The antibody Fv covers a mostly β-sheet face of small ribosomal subunit protein bS6 from Candidatus Shapirobacteria, where exposed hydrophobic side chains lie among lysines and glutamates. All structures and effects described here are predictions from a structural model, unverified by experiment.

Target: MKESNYKYEVIVALNPKTESKDKEKTIKLIEDKVTSMAFSINNRENLGNKELAYKIKGLEKGDFWVFTIGGDKPIKSAEFKLFLNRDLQVIRYLILKI

Starting design: VH: QVQLQQSGPELVRPGASVKMSCKASGYTFTNYVMHWVKQRPGQALEWIGMIDPEDGETTLNQKFRGKATLNVDKSSNTAYMQLSSLTSEDSAVYYCARRQSRGSYWGQGTTLTVSS VL: DIQMTQSPASLSASVGETVTITCRASENVFFILTWYQQKQGKSPQLLVYNIDKLAEGVPSRFSGSGSGTQFSLKINSLQPEDFGGYFCQHRGEDSITFGGGTKLEVK

A model of the two together, with the target as the first chain:
């Protein structure tokens, strides 16, 4: 199996009050966006609800998810951030090159 | 097995430049970002920057802009860091490191002594 | 701009004691914290990643915890090999910040 030349950890905090069905849709949309950018998803991990450093829109916690992704070209960071910023369930995110 | 083998200790005069190396083995060199870290004796670690060996793209800590220059040689699987305009504040151990989610790999460190 | 304030800077303890080291972030946004051990004269070794996940081969007497801006590393029932340096690390997209470190010495 071929290792990718460009790897990232994508950390997403979701609104913890979101119904399970809507969380599943959001996760699927994130995964589909990743694959549409020609990246594979090597791992997905739910870290659970964690306290935020301060309240965000009345929320004291986020539901944290970590995706490990890989591709053969640099991620289109601006495009991916625009996609994440438009999703109402995504509170915060971080894209870390590894 | 992953190994990062760093170049030997350096003793230099103030105002000079030094170039140190980090040779990678046991993995595909171009597939992972290489980090550089400074540690003065008895003090905390300080992140210098990172370089992607695939395309040479670098990101430096603002504190080290103008001080450190990062490069790679893909053919020898070696990362390089050059430090310029050396002062006694640059005396430290310098580490290269490759990170992964559940582990990290560090070189053994290169000791730099800047002495007048 | 994130600063990591680590405490205590030094700590004396005996074999068998339990100790806790803390890191506090200066900023309002935080995602992931990592803990390292560093023996004198050696390169750092990963202990805990993603706040509370033990790295491979790390004994279960180590545990990480915390959220928000405050995080802890706990070492239950200290062993002789546990004395040395400890520090936390936060990683942003364009920067890495280390805590100031804790020197754990035998009493």
């Amino acid at each position: 199996m071929k290792e990718s030349n460009y790897k990232y950890e994508v950390i997403v905090a979701l609104n913890p009050k979101t119904e399970s069905k809507d969380k599943e849709k959001t996760i699927k949309l994130i995964e589909d966006k990743v694959t549409s950018m020609a990246f594979s998803i090597n791992n997905r991990e739910n870290l659970g609800n964690k306290e935020l450093a301060y309240k965000i829109k009345g929320l004291e916690k986020g539901d944290f998810w970590v995706f490990t992704i890989g591709g053969d070209k640099p991620i289109k960071s601006a495009e991916f951030k625009l996609f994440l910023n438009r999703d109402l369930q995504v509170i915060r995110y971080l894209i870390l090159k590894i | 097995q992953v190994q990062l083998q760093q170049s030997g200790p350096e003793l230099v005069r103030p105002g000079a430049s030094v170039k140190m190396s980090c040779k990678a083995s046991g993995y595909t060199f171009t597939n992972y970002v290489m980090h550089w870290v400074k540690q003065r004796p008895g003090q905390a670690l300080e992140w210098i920057g990172m370089i992607d060996p695939e395309d040479g793209e670098t990101t430096l800590n603002q504190k080290f802009r103008g001080k450190a220059t990062l490069n790679v040689d893909k053919s020898s699987n070696t990362a390089y860091m050059q430090l310029s305009s050396l002062t006694s504040e640059d005396s430290a151990v310098y580490y290269c490191a490759r990170r992964q989610s559940r582990g990290s790999y560090w070189g053994q460190g290169t000791t730099l002594t800047v002495s007048s | 701009d994130i600063q990591m304030t680590q405490s205590p800077a030094s700590l004396s303890a005996s074999v068998g004691e339990t100790v806790t080291i803390t890191c506090r972030a200066s900023e309002n946004v935080f995602f992931i914290l990592t803990w390292y051990q560093q023996k004198q004269g050696k390169s750092p070794q990963l202990l805990v990643y993603n706040i509370d996940k033990l790295a491979e081969g790390v004994p279960s007497r180590f545990s990480g915890s915390g959220s928000g801006t405050q995080f802890s590393l706990k070492i239950n029932s200290l062993q002789p090999e546990d004395f040395g340096g400890y520090f936390c690390q936060h990683r942003g997209e364009d920067s890495i910040t280390f805590g100031g470190g804790t020197k754990l010495e035998v009493k």

Numbering is sequential along each chain. Binder residues carry VH or VL, and unprefixed residues belong to the target. Each candidate is built on, and compared with, the best so far, the working design.

## Candidate 1: VL G92W

With VL G92W, affinity will probably stay put. The CDR-L3 glycine only grazes Leu94 and Leu96. Tryptophan rests against Leu94, but the added bulk brings no clear benefit and is not kept.

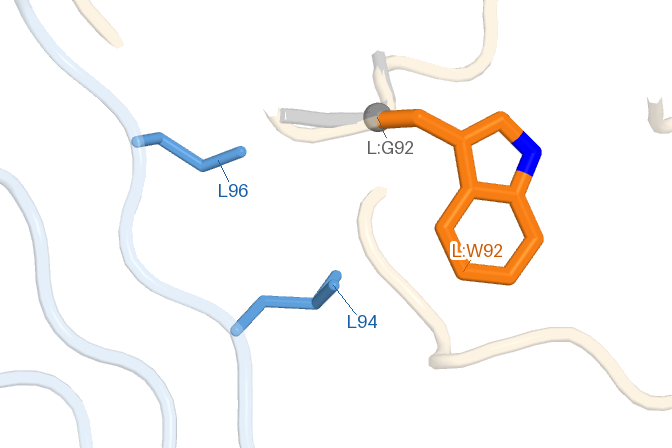
VL G92W beside Leu94 and Leu96, with the old side chain gray, the new one orange and target residues blue. Here and below, any dashes link polar atoms that lie close in one sampled model; the description keeps to bonds found in a majority of the models.

## Candidate 2: VL E93V

Our model estimates that VL E93V greatly diminishes binding. The CDR-L3 glutamate forms a salt bridge with Lys81, hydrogen-bonds to the Ile95 backbone and lies along Leu94, Ile95 and Leu96. Valine's side chain can make neither polar interaction, and the model finds no reliable docking arrangement. Glutamate stays.

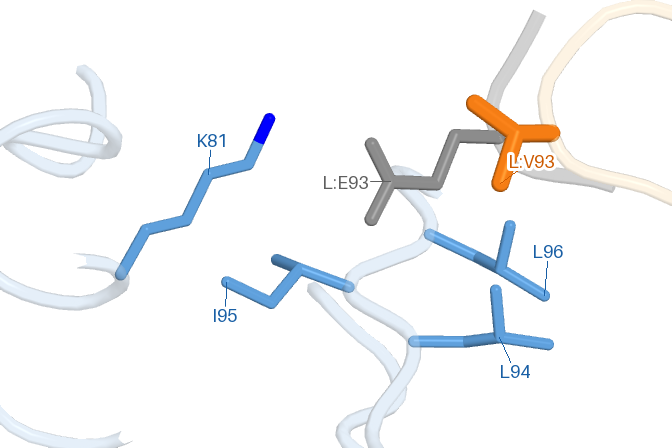
VL E93V with Lys81, Leu94, Ile95 and Leu96.

## Candidate 3: VL F30V

VL F30V, in CDR-L1, has an essentially neutral influence on predicted binding. Phenylalanine brushes Phe64 and valine brushes Ala53, so at this stage one marginal contact replaces another. Phenylalanine is retained.

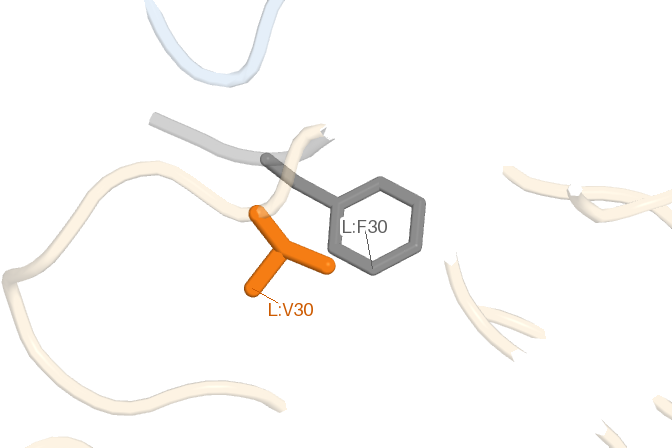
VL F30V, with no target residue close enough to draw.

## Candidate 4: VH R99Y

With VH R99Y, affinity will probably increase. The CDR-H3 arginine has no stable partner, and tyrosine only skims Ile98. Elsewhere, VH Asn31 gains a hydrogen bond to Glu3 and VH Asp55 settles against Tyr6, suggesting an indirect benefit. This becomes the working design.

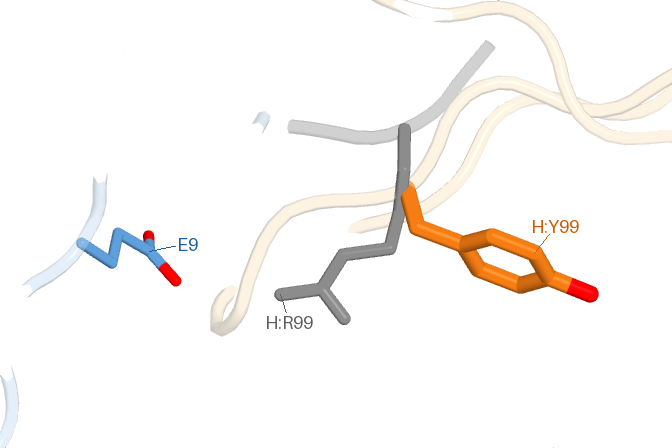
VH R99Y near Glu9.

## Candidate 5: VH V33T

We estimate that VH V33T weakens binding. The CDR-H1 valine sits against Lys97 and Ile98, while threonine keeps only Lys97. The VH Glu57 salt bridge to Lys97 and the VL Phe30 contact with Ala13 also disappear. A hydroxyl in place of a methyl probably suits this nonpolar spot poorly, and valine stays.

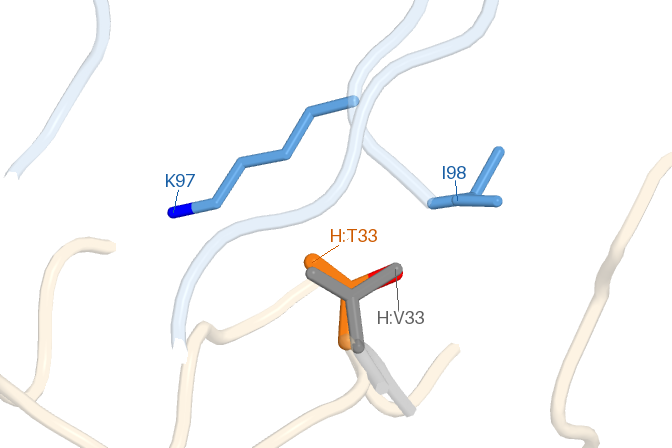
VH V33T with Lys97 and Ile98.

## Candidate 6: VL E93K

VL E93K strongly disfavors binding in the model. The salt bridge and backbone hydrogen bond give way to a positive charge beside Lys81, a likely repulsion. VH Asp55 and VH Glu57 lose their partners too, and new CDR-H1 hydrogen bonds do not compensate. The swap is dropped.

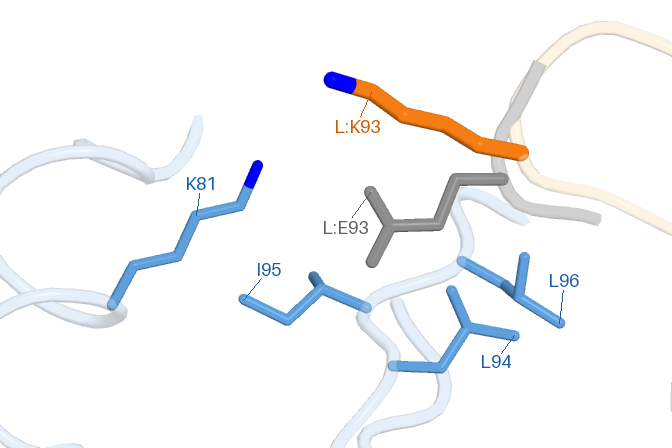
VL E93K with Lys81, Leu94, Ile95 and Leu96.

## Candidate 7: VH D52G + VH D55Y + VL R91F + VL G92P

With these four swaps, affinity will probably fall steeply. VH Gly52 gives up the salt bridge to Lys97. VH Tyr55 and VL Phe91 still touch Tyr6 and Leu96, respectively, but lose hydrogen bonds to Tyr6 and the Lys97 backbone. VL Pro92, like glycine, grazes Leu96. The combined polar losses may explain the drop, though no single swap can be blamed. None is kept.

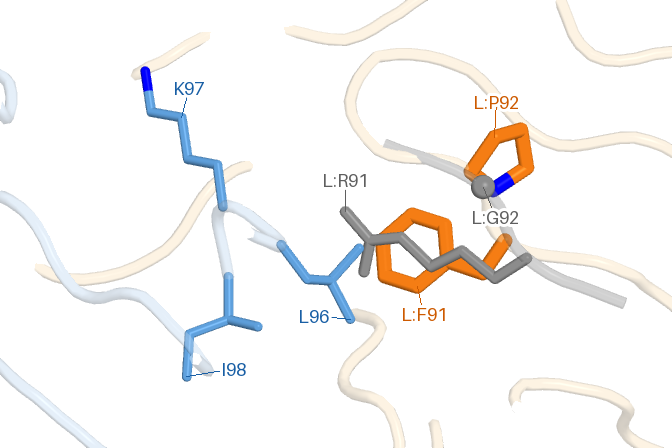
VL R91F + VL G92P with Leu96, Lys97 and Ile98.

## Candidate 8: VH D52N

Our model estimates that VH D52N boosts binding. This CDR-H2 swap surrenders the Lys97 salt bridge for light contact with Asn5 and Tyr6. Meanwhile, VH Val33 gains a backbone-to-backbone hydrogen bond with Ile98, and CDR-L1 rearranges its contacts. The neutral amide may let the loops seat better, and it joins the working design.

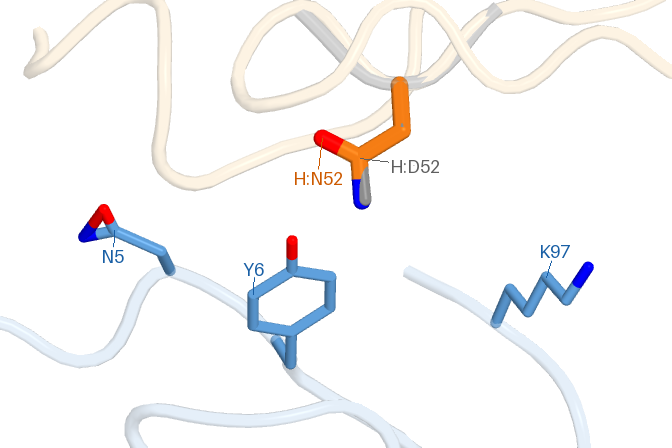
VH D52N with Asn5, Tyr6 and Lys97.

## Candidate 9: VH T28Y + VL G92V + VL E93L

Together, these swaps heavily disfavor predicted binding, leaving no trustworthy model of the complex. They replace VH Thr28, which hydrogen-bonds to Glu3, the barely engaged VL Gly92, and VL Glu93, the partner of Lys81. Earlier results make the lost glutamate the likeliest cause, though it is not isolated here. All are discarded.

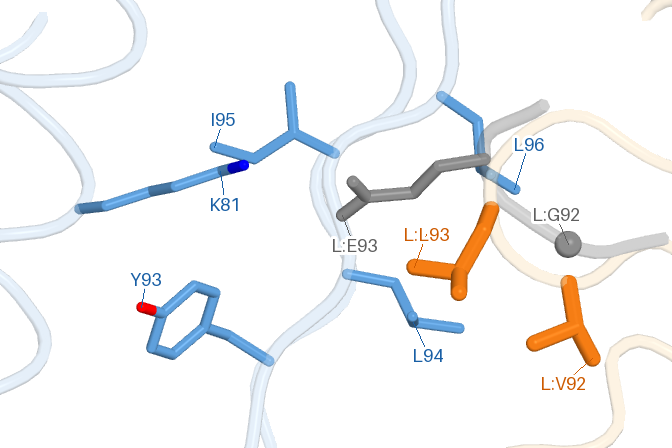
VL G92V + VL E93L with Lys81 and Tyr93 through Leu96.

## Candidate 10: VH N31S

With VH N31S, affinity will probably rise. The CDR-H1 asparagine hydrogen-bonds to Glu3 and Asn5. Serine keeps the Asn5 bond, adds one to the Ser4 backbone and lies against Glu3, which now bonds to VH Tyr32. VH Glu54 also gains a bond to Asn5. Although CDR-L1 loses some packing, the smaller residue seems to fit this polar network better and is carried forward.

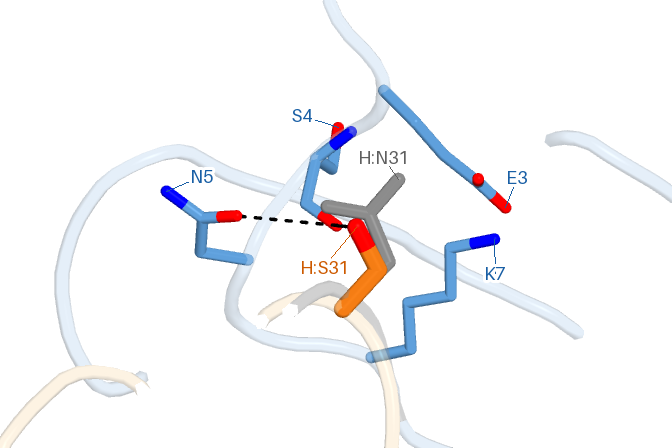
VH N31S with Glu3, Ser4, Asn5 and Lys7.

## Candidate 11: VH E54F + VH Q100E + VL F31I + VL K53Q

We estimate that this combination strengthens binding. VL Ile31 nestles against Ile11, Lys50 and Phe64, where phenylalanine had lost steady contact. VL Gln53 trades a glancing approach to Glu45 for contact with Leu47. VH Phe54 stays against Asn5 and Tyr6 without the hydrogen bond, and VH Glu100 keeps Ile98 but brings a like charge near Glu9. Better packing plausibly outweighs those costs, though credit cannot be divided. All four enter the working design.

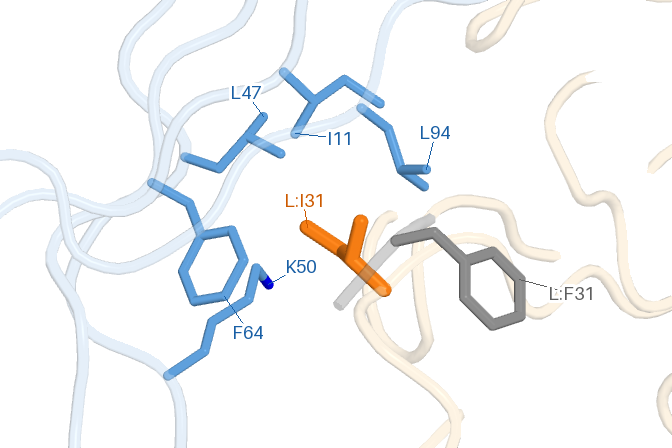
VL F31I with Ile11, Leu47, Lys50, Phe64 and Leu94.

## Candidate 12: VH F54L + VH S101Q + VL I31A

This set sharply disfavors binding in the model. VH Leu54 preserves the Asn5 and Tyr6 contacts. VH Gln101 reaches Val66 but loses serine's side-chain hydrogen bond to Glu9, keeping only the backbone one. VL Ala31 appears too short for the Ile11 and Phe64 patch, and VL Arg91 leaves the Lys97 backbone for Glu9. Any of these losses could contribute, and the set is dropped.

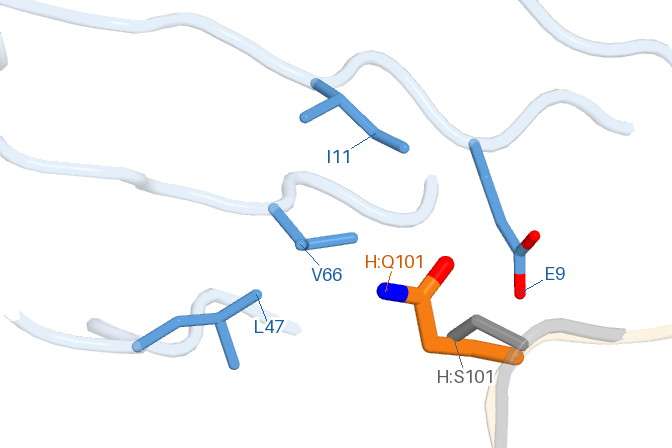
VH S101Q with Glu9, Ile11, Leu47 and Val66.

## Candidate 13: VL G92S

With VL G92S, affinity will probably hold steady. Serine skims Leu96 just as glycine does. As with tryptophan, the position seems tolerant but unrewarding, so glycine remains.

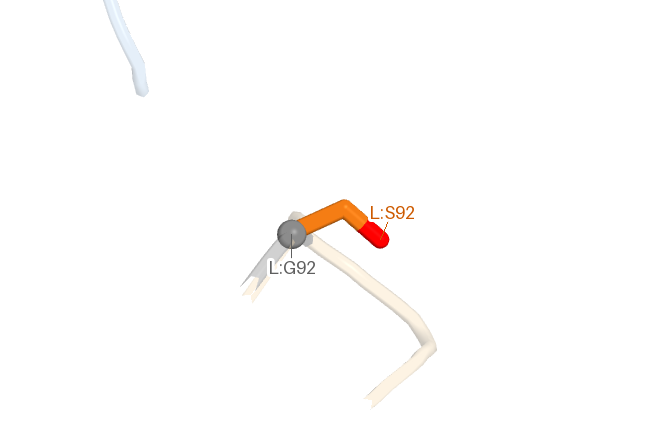
VL G92S, with no target residue near enough to show.

## Candidate 14: VH R102K + VL Y49F + VL D52N

Our model estimates that these swaps leave binding about the same. VH Lys102 preserves the salt bridge to Glu45, VL Phe49 loses only a faint contact with it, and VL Asn52 holds Lys50 by a hydrogen bond instead of a salt bridge. The chemistry is largely conserved, and the working design stands.

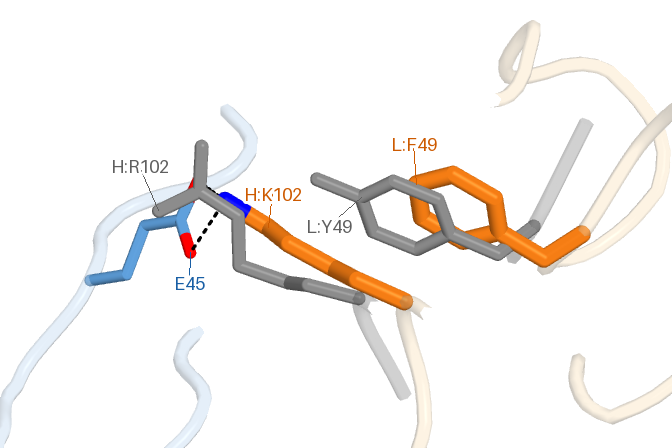
VH R102K + VL Y49F with Glu45.

## Candidate 15: VH Y99L + VH S104A + VL I32T

This trio favors binding in the model. VH Leu99 grazes Ile98 as tyrosine did, VH position 104 stays out of steady contact, and VL Thr32 meets Leu94 where isoleucine met Ile11 and Leu96. These contacts do not explain the gain. All three are carried forward.

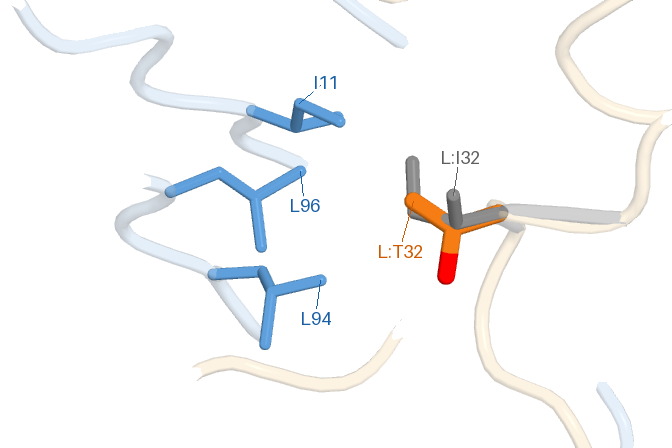
VL I32T with Ile11, Leu94 and Leu96.

## Candidate 16: VH F54H

With VH F54H, affinity will probably change little. Histidine lies against Asn5 and Tyr6 like phenylalanine and adds a hydrogen bond to Asn5, which may merely replace one to water. Phenylalanine stays.

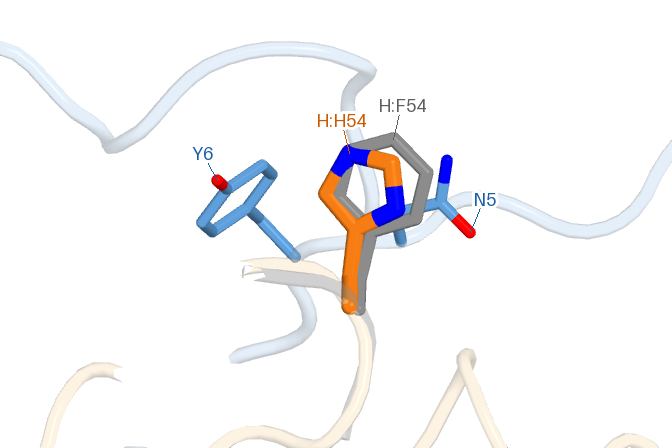
VH F54H with Asn5 and Tyr6.

## Candidate 17: VH S31N + VH N52D + VL I31F

We estimate that restoring these starting residues diminishes binding. VH Asn31 bonds to Glu3, but VH Tyr32 no longer does. VH Asp52 regains Lys97 while giving up asparagine's hydrogen bond to the Asn5 backbone, and the backbone bond between VH Val33 and Ile98 disappears. VL Phe31 keeps isoleucine's contacts and adds Leu47, which VL Asn50 loses. The result agrees with the earlier single swaps in VH, and the reversions are dropped.

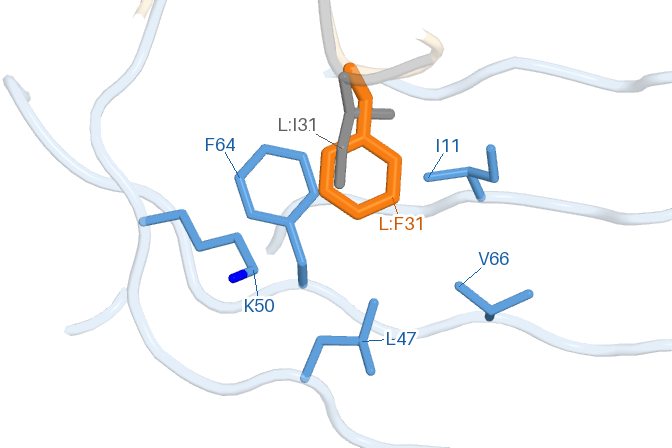
VL I31F with Ile11, Leu47, Lys50, Phe64 and Val66.

## The final design

Candidate 15 is the best overall, predicted to bind far better than the start, with a confidently modelled interface. It carries VH N31S + D52N + E54F + R99L + Q100E + S104A and VL F31I + I32T + K53Q.

Final design: VH: QVQLQQSGPELVRPGASVKMSCKASGYTFTSYVMHWVKQRPGQALEWIGMINPFDGETTLNQKFRGKATLNVDKSSNTAYMQLSSLTSEDSAVYYCARLESRGAYWGQGTTLTVSS VL: DIQMTQSPASLSASVGETVTITCRASENVFITLTWYQQKQGKSPQLLVYNIDQLAEGVPSRFSGSGSGTQFSLKINSLQPEDFGGYFCQHRGEDSITFGGGTKLEVK

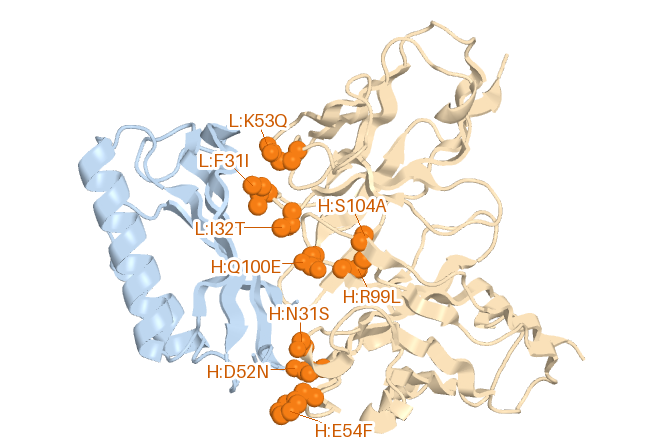
The final complex, target pale blue and binder pale orange, with side chains that differ from the start as orange spheres.

## What the target wants

Above all, the predictions favor glutamate at VL 93, pairing with Lys81 and the Ile95 backbone. Hydrophobic or positive replacements there are the clearest things to avoid.

In VH, they favor a small hydroxyl at 31 for the target's polar N-terminus, valine over threonine at 33 against Ile98, and a neutral amide at 52, even at the cost of a salt bridge. Uncharged tyrosine or leucine appears preferable to arginine at 99, and either phenylalanine or histidine suits 54.

With less certainty, since these changed only in groups, they favor isoleucine at VL 31 over Ile11 and Phe64, and keeping the hydrogen bonds from VH Asp55 to Tyr6, VH Ser101 to Glu9 and VL Arg91 to the Lys97 backbone. VL Phe30 ends up broadly engaged, although valine was tolerated early on, while enlarging VL 92 offers no predicted gain.